# Fitting a two-helix minibinder to an Aeromonas toxin-domain protein

The target is a zonular occludens toxin domain-containing protein from Aeromonas, and the sequence here may be just one domain of it.

Target: MITLITGTPGSGKTLRCVEMLADLRNSDDPKTRSRLIFSNIIDLAPEIGAVAEFDPLRWMDLPEGSLIVVDEFQDFWPSRPSGSKRPESVAALNTHRHRGIDFVLLTQHPGLVDQDIRALVGRHLHAYRPRAQEHSVWYEWSYCETACQPKLKPIPEKKSSTKIFLLCINPQ

Starting design, a 64-residue minibinder: NKEDDEIFIKLKRAQLKFVFEKIRKILRRAKENGKPLSPRDIRELRNAMMIIIRIIKDIIEALQ

Backbone model:
């Protein structure tokens, strides 16, 4: 699974990711709870137990069953010109499932990142924080939604593929 | 089941080997540069050692 988390600075992207990692460590399934995690998130709580130093461009050299967390991932896989050759690190992503390797990739906006990676996203979470409030509105899609917003409807969405929830953001 | 446990232990052994090799590379890098371990090197070693302990605990729990 490739999970994309998008939002502006201060929107709660990193907090949402840390909560997902904490939930993983608290899973009832020992196989899930014990996953080896690689993360470049700065000052990640030691209780998560992640390997902090690794090269995201060499993710294919990491052990099977790893969860790979890349903050600011556009720095490693920026948008590429049409017709350009695929880097090895991108081409290898087609095989990540066979290795049991999953990704959590964080960036401000989908437009900043490699188009072949966008095509492989299986879960997209987007944070919007209106007017510096204490809460963010979250959207969720089962694909990369480049518009980063739900389709407008005349009635509140209870049956949409878009999920909306509130998350309290604590300033750091 | 026994097959799932064997697959899990095999994965944990591979993870352990990877983290030990990480430690070895840090120590080799410091020796080749002829300098004492930097504060960053010490943090990396502590991080790696904590991960090894977690992997060993996972293996012990699976064998119980």
């Amino acid at each position: 699974m490739i999970t994309l988390i998008t939002g502006t600075p201060g929107s709660g992207k990193t907090l949402r990711c840390v909560e997902m990692l904490a939930d993983l460590r608290n899973s009832d399934d020992p196989k899930t709870r014990s996953r080896l995690i690689f993360s470049n998130i700065i000052d990640l709580a030691p209780e998560i137990g992640a390997v902090a130093e690794f090269d995201p461009l060499r993710w294919m050299d990491l052990p099977e069953g790893s969860l790979i967390v890349v903050d600011e991932f556009q720095d490693f896989w920026p948008s590429r010109p049409s017709g350009s050759k695929r880097p090895e690190s991108v081409a290898a992503l087609n095989t990540h499932r066979h290795r049991g390797i999953d990704f959590v990739l964080l960036t401000q906006h989908p437009g900043l990142v490699d188009q072949d990676i966008r095509a492989l996203v299986g879960r997209h979470l987007h944070a919007y924080r209106p007017r510096a409030q204490e809460h963010s509105v979250w959207y969720e899609w089962s694909y990369c939604e480049t518009a980063c917003q739900p389709k407008l409807k005349p009635i509140p969405e209870k049956k949409s593929s878009t999920k909306i929830f509130l998350l309290c953001i604590n300033p750091q | 089941n026994k097959e799932d446990d064997e697959i899990f232990i095999k994965l944990k052994r591979a993870q352990l080997k990877f983290v030990f090799e990480k430690i070895r590379k840090i120590l080799r890098r410091a020796k080749e540069n002829g300098k004492p371990l930097s504060p960053r090197d010490i943090r990396e070693l502590r991080n790696a050692m904590m991960i090894i302990i977690r992997i060993i605990k996972d293996i012990i729990e699976a064998l119980q």

Every structure and binding effect described here is a computational prediction, with no measurement behind it.

The binder lays two helices against a loop-rich surface. On helix 1, F8 and K12 sit by the target's S34, L11 and Q15 meet its E64 and L36, and F18 rests against its F38, L62 and P63. Helix 2 follows the target from P46 to E53, with the binder's N47 hydrogen bonding to backbone, I51 covering the target's G49 to V51, and R40 pairing with its E53.

Each new design is compared with the working design, meaning the best so far. Substitutions are always in the binder.

## The two helical faces

Is a design with F8→W, A14→N and V19→L worse at binding than the start? F8 lies against the target's K31 and S34, while A14 and V19 make no lasting contact.

Prediction: No, it's better. W8 keeps K31, L19 reaches the target's L36, and N14 makes no contact. The binder's D5 also gains a salt bridge to K31, and Q15 a hydrogen bond to the target's E64 backbone. Added hydrophobic contact may help, though no single substitution can take the credit. This becomes the working design.

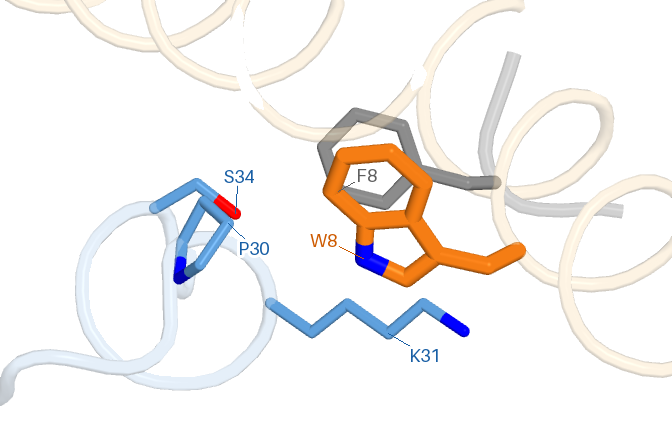
F8→W beside the target's P30, K31 and S34, with the old side chain in gray, the new one in orange and target residues in blue. Only one of the repeated predictions is pictured each time, with dashes for its possible hydrogen bonds; some don't hold up in repeat predictions, and the text doesn't count them.

Does R54→P affect how the binder binds? R54 hydrogen bonds to the target's E47 backbone and touches its similarly charged R25.

Prediction: It seems to, and binding weakens. P54 makes no lasting contact, and the binder's K22 loses a salt bridge to the target's E53. Proline lacks the backbone NH that a helix needs, so it probably disturbs helix 2. R54 stays.

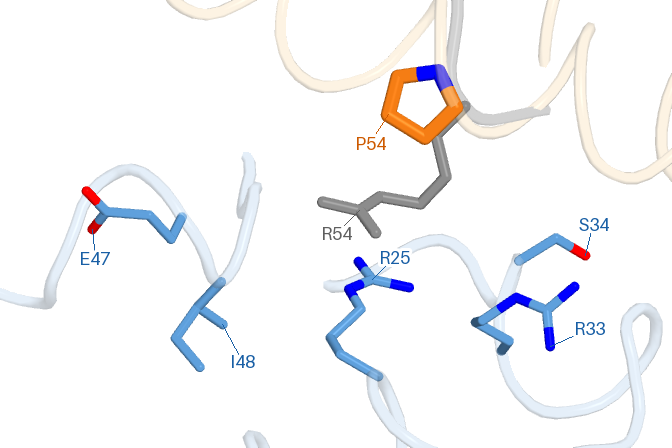
R54→P with the target's R25, R33, S34, E47 and I48.

Would A48→L make the binder better? The small A48 has no steady partner on the target.

Prediction: Probably, yes. L48 reaches the target's V51, and R54 gains a hydrogen bond to the target's I48 backbone, although K22 loses its salt bridge. A larger hydrophobic side chain may help seat helix 2, whether by direct contact or by supporting its neighbors. L48 joins the working design.

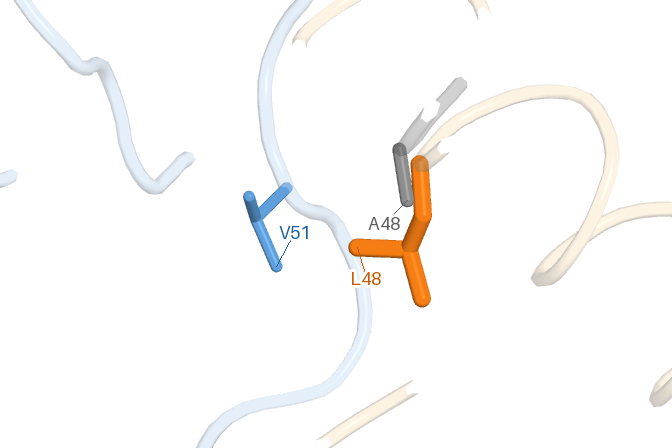
A48→L with the target's V51.

## Helix 1 and the surface from K31 to G65

Is the effect of D4→E on affinity positive, negative or null? D4 only grazes the target's K31.

Prediction: Null. E4 grazes it too. The same charge on a slightly longer arm seems to matter little this far out, and D4 stays.

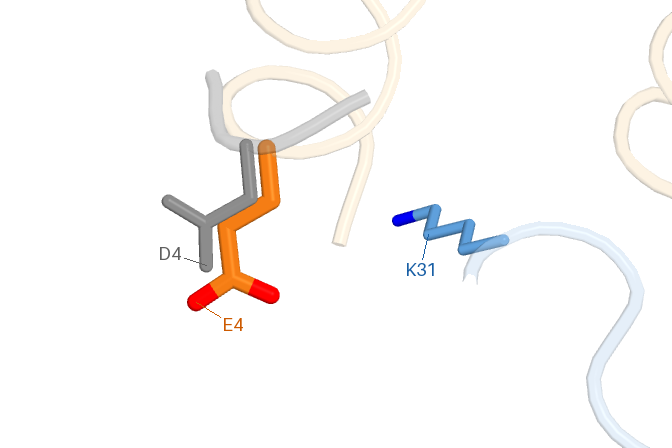
D4→E with the target's K31.

Would one anticipate weaker binding with K22→M? K22 leans on the target's V51 and hydrogen bonds to its E53 backbone.

Prediction: No, comparable binding is anticipated. M22 keeps the V51 contact and gives up the hydrogen bond, suggesting that this bond adds little on balance. K22 stays.

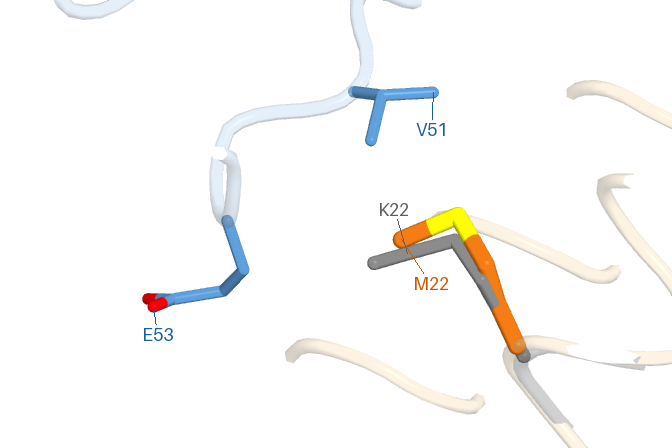
K22→M with the target's V51 and E53.

Is the combination of L11→Q, K22→M and N47→H an upgrade? L11 touches the target's E64 and G65, K22 its V51 and E53, and N47 hydrogen bonds to its A50 backbone.

Prediction: No, it's a sideways move. Q11 retains E64 and M22 retains V51, while H47 preserves the A50 bond and adds contact with the target's P46. Histidine appears able to do asparagine's job here. None of the three is kept.

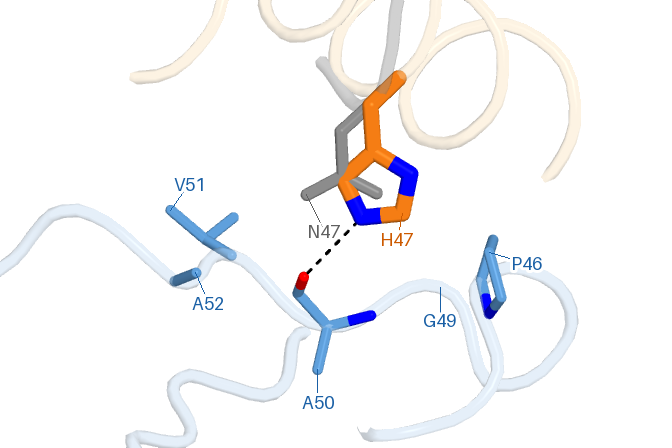
N47→H with the target's P46, G49, A50, V51 and A52.

Is L11→Q on its own worse at binding than the working design? Again, the leucine sits against the target's E64 and G65.

Prediction: No, they're comparable. Q11 touches both, though the binder's E61 slips off the target's P30. This polar stretch of loop apparently has no special need for a hydrophobic partner. L11 stays.

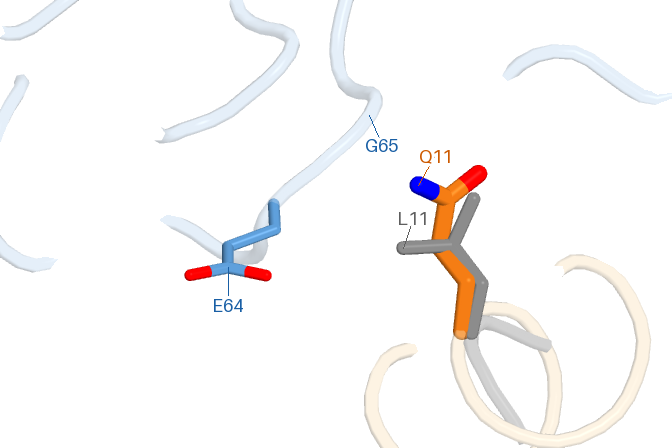
L11→Q with the target's E64 and G65.

## Helix 2 and its neighbors

Does I55→L affect binding? I55 just brushes the target's S34.

Prediction: It doesn't appear to. L55 sits more firmly against S34, but the binder's K12 loses some of its own contact there. One contact may simply replace another, and I55 stays.

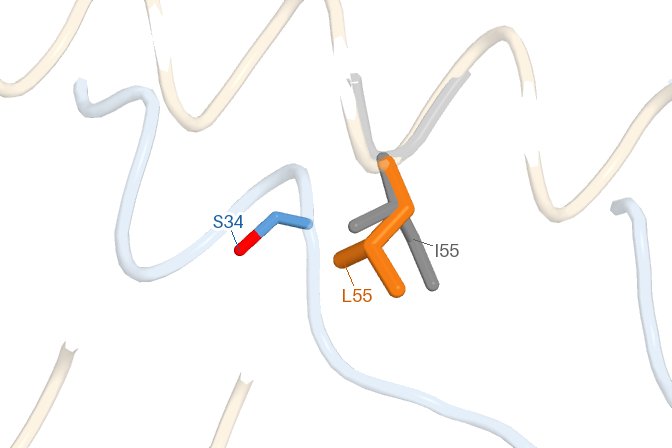
I55→L with the target's S34.

Would L11→Q, R54→T and A62→V together make the binder better? L11 meets the target's E64 and G65, R54 bonds to the backbone of its E47 and I48 near R25, and A62 touches its P30.

Prediction: Probably not; it looks unchanged. Q11 keeps E64, V62 touches both P30 and K31, and T54 loses contact altogether. Arginine's hydrogen bonds may be offset by repulsion from R25, or V62 may compensate for their loss. The working design stands.

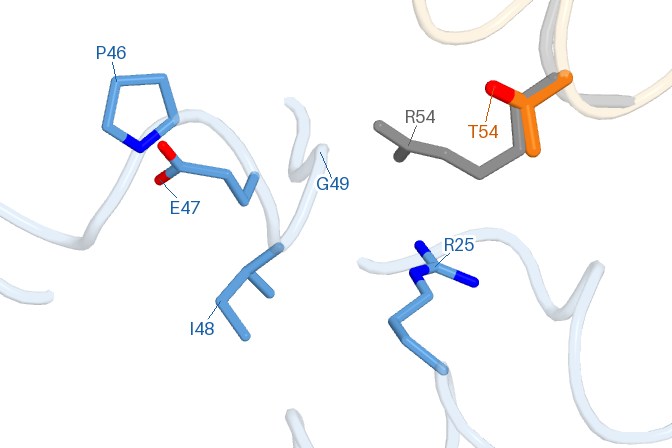
R54→T with the target's R25, P46, E47, I48 and G49.

Is the joint effect of F18→L, R54→Y and A62→T positive, negative or null? F18 covers the target's F38, L62 and P63, R54 bonds to its E47 and I48 backbone, and A62 rests on its P30.

Prediction: Negative. L18 no longer reaches L62, Y54 finds no steady partner, and T62 only skims P30 and K31. Since the previous design tolerates losing R54's bonds, poorer coverage of the hydrophobic patch by L18 is a plausible cause, though it is not isolated. All three are dropped.

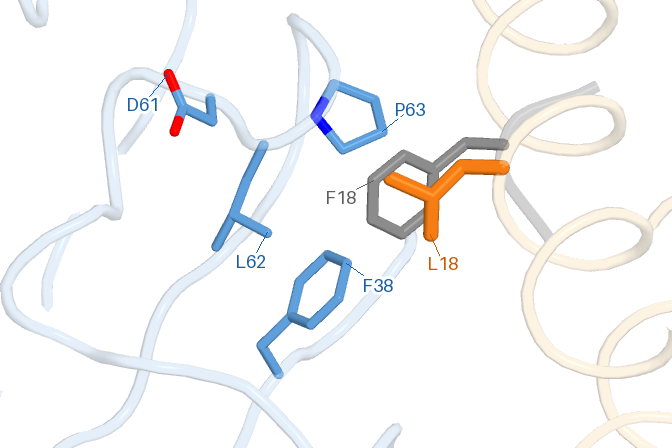
F18→L with the target's F38, D61, L62 and P63.

Would one anticipate E44→V to bind less well? E44 lies against the target's E53, acid beside acid.

Prediction: No, similar binding is anticipated. V44 still touches E53, but the binder's R40 loses its salt bridge to that residue. Any benefit from removing a negative charge may be cancelled by this loss. E44 stays.

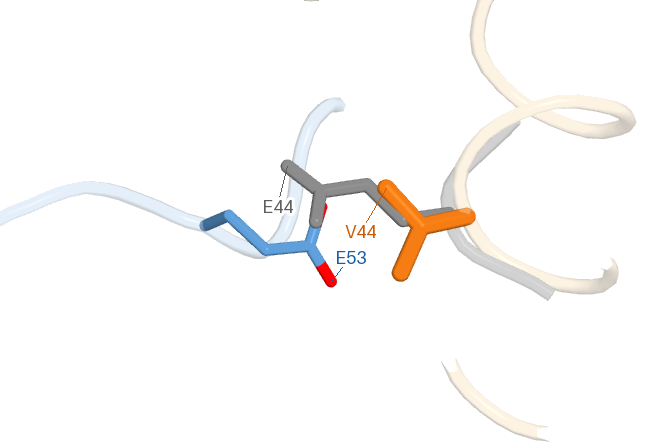
E44→V with the target's E53.

Is L48→I an upgrade for binding? L48 rests against the target's V51.

Prediction: No, it's about level. The isoleucine makes no lasting contact. Around the target's E53, the binder's R29 takes over the salt bridge from R40, while E44 gains a bond to the target's A52 backbone. Either these shifts compensate, or touching V51 is only part of what a larger residue offers here. L48 stays.

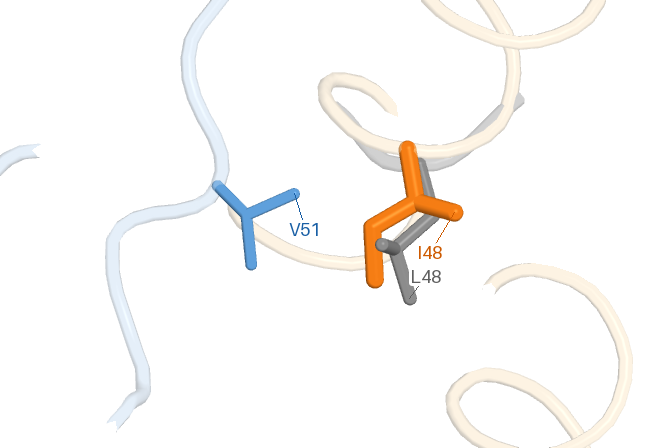
L48→I with the target's V51.

Is a design with W8→Q, L11→K and E44→R worse at binding? W8 lies along the target's K31, L11 against its E64 and G65, and E44 against its E53.

Prediction: Yes, worse. Q8 still touches K31 and R44 forms a salt bridge with E53, but K11 hardly reaches E64, and the binder's L48 leaves the target's V51. Losing the broad tryptophan ring and loosening other contacts may outweigh the new charge pair, though the blame cannot be assigned. None is kept.

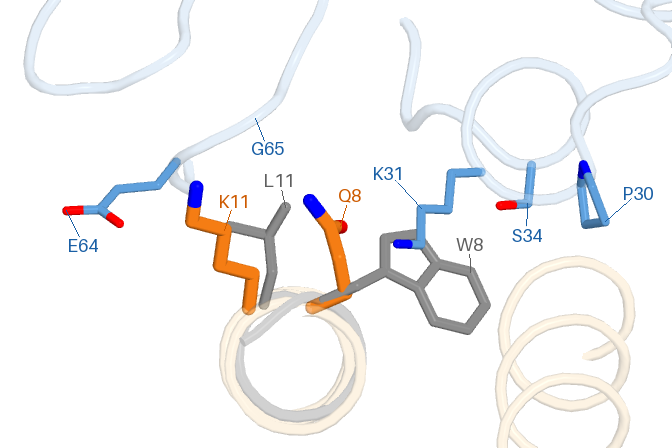
W8→Q and L11→K with the target's P30, K31, S34, E64 and G65.

Does I51→V affect binding? The binder's I51 spans the target's G49, A50 and V51.

Prediction: Apparently not. The shorter valine gives up G49 and several neighboring contacts loosen, while N47 gains a bond to the target's A52 backbone. A branched hydrophobic side chain covering A50 and V51 seems sufficient. I51 stays.

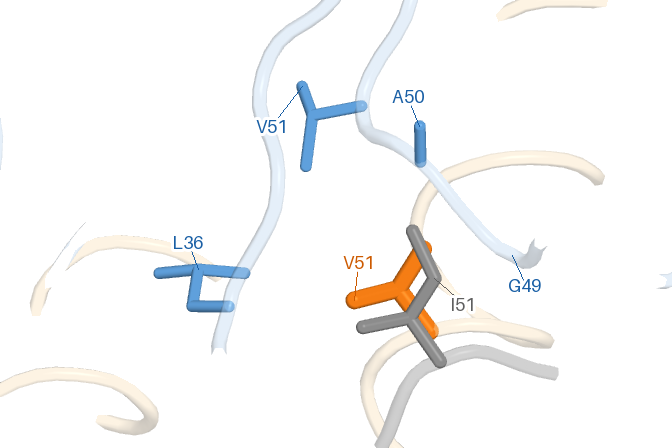
I51→V with the target's L36, G49, A50 and V51.

## Polar side chains at the interface

Would K12→T, R40→K and A62→V make the binder better? K12 hydrogen bonds to both the backbone and side chain of the target's S34, R40 pairs with its E53, and A62 touches its P30.

Prediction: Probably not; it looks much the same. T12 loses contact, K40 preserves the salt bridge, and V62 adds the target's K31. The bonds to S34 seem dispensable, at least in this combination. The working design is unchanged.

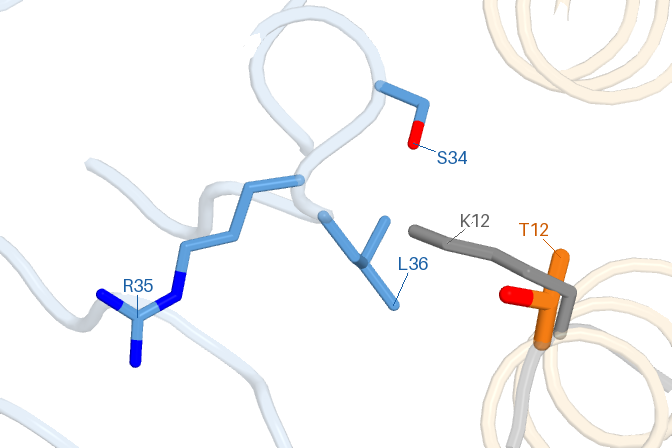
K12→T with the target's S34, R35 and L36.

Is the effect of K22→R positive, negative or null? K22 meets the target's V51 and the backbone of its E53.

Prediction: Null. R22 keeps the hydrogen bond and loses V51, the reverse of methionine's trade. Neither contact alone appears essential, and K22 stays.

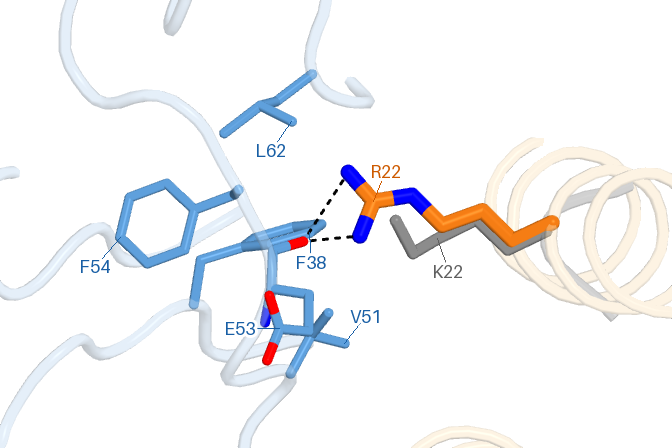
K22→R with the target's F38, V51, E53, F54 and L62.

Would one anticipate weaker binding with Q15→Y? Q15 sits between the target's L36 and P63 and hydrogen bonds to its E64 backbone.

Prediction: Yes, weaker binding is anticipated. Y15 keeps L36 and P63, adds R35 and G65, and bonds to the G65 backbone instead, while the binder's E61 leaves the target's P30. The contacts don't clearly explain the decline; perhaps the rigid ring fits awkwardly between the loops. Q15 stays.

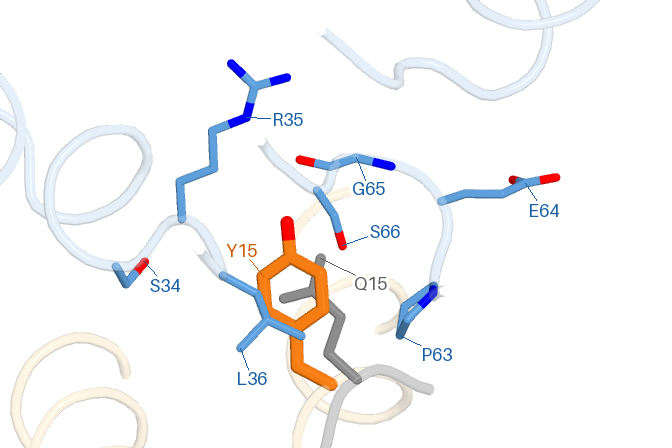
Q15→Y with the target's S34, R35, L36, P63, E64, G65 and S66.

Is E61→I an upgrade? The binder's E61 touches the target's P30 and forms a salt bridge with its R33.

Prediction: No, it's a sideways move. I61 makes only glancing contact with R33, but the binder's D58, already paired with that arginine, now lies against it too. D58 may make the second acid redundant. E61 stays.

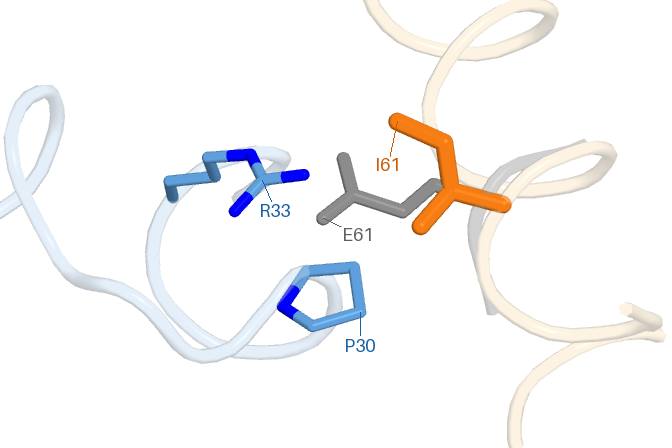
E61→I with the target's P30 and R33.

Is K12→Y worse at binding than the working design? K12 rests against the target's S34 and hydrogen bonds to it.

Prediction: Yes, far worse. Y12 only brushes the target's K31 and S34. On helix 2, D58 loses its salt bridge to the target's R33, A62 leaves P30, and R54 loses its bond to I48, despite some new contacts elsewhere. The design with T12 also lacks lysine's hydrogen bonds, so the likelier problem is a bulky ring shifting how the binder sits. K12 stays.

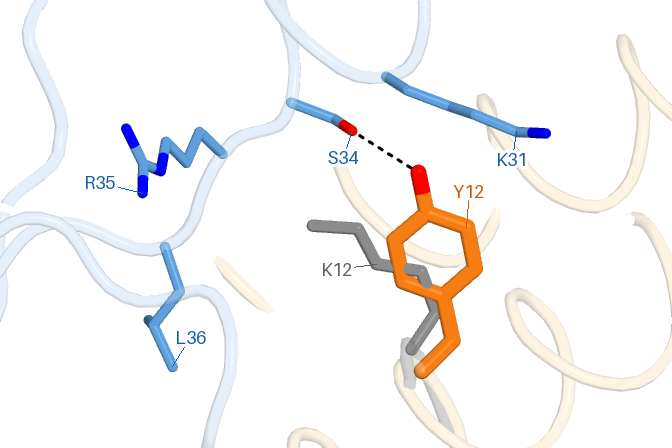
K12→Y with the target's K31, S34, R35 and L36.

## What this target wants

The best design overall carries F8→W, A14→N, V19→L and A48→L. It is predicted to bind far better than the start, and its interface is modelled with confidence.

Final design: NKEDDEIWIKLKRNQLKFLFEKIRKILRRAKENGKPLSPRDIRELRNLMMIIIRIIKDIIEALQ

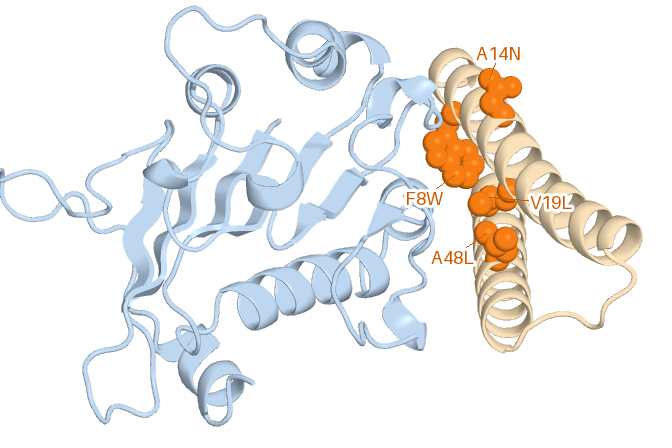
The final complex, with the target in pale blue, the binder in pale orange and side chains that differ from the start as orange spheres.

The predictions favor hydrophobic coverage from both helices. On helix 1, that means F18 over the target's F38, L62 and P63, L19 against its L36, and W8 along its K31, although these positions are only ever changed in groups. On helix 2, they favor leucine or isoleucine at 48, the one position where a lone substitution brings a predicted gain, and isoleucine or valine at 51 over the target's A50 and V51.

Between the target's loops, the models prefer the flexible, polar Q15, which bonds to the E64 backbone, and a slim or small residue at 12 beside S34. Other polar contacts complete the modelled interface: the binder's N47 with the target's A50 backbone, D5 with K31, D58 with R33, and a basic residue at 40 with E53. Binder positions 4, 11, 22, 44, 55 and 61 each accept a substitution with little predicted effect.

The predictions argue against proline at 54, tyrosine at 15 and, most strongly, tyrosine at 12. They also suggest caution about shrinking the aromatic residues at 8 and 18. An extra contact or salt bridge does not reliably improve predicted binding here, so each substitution is best judged by how both helices sit afterwards.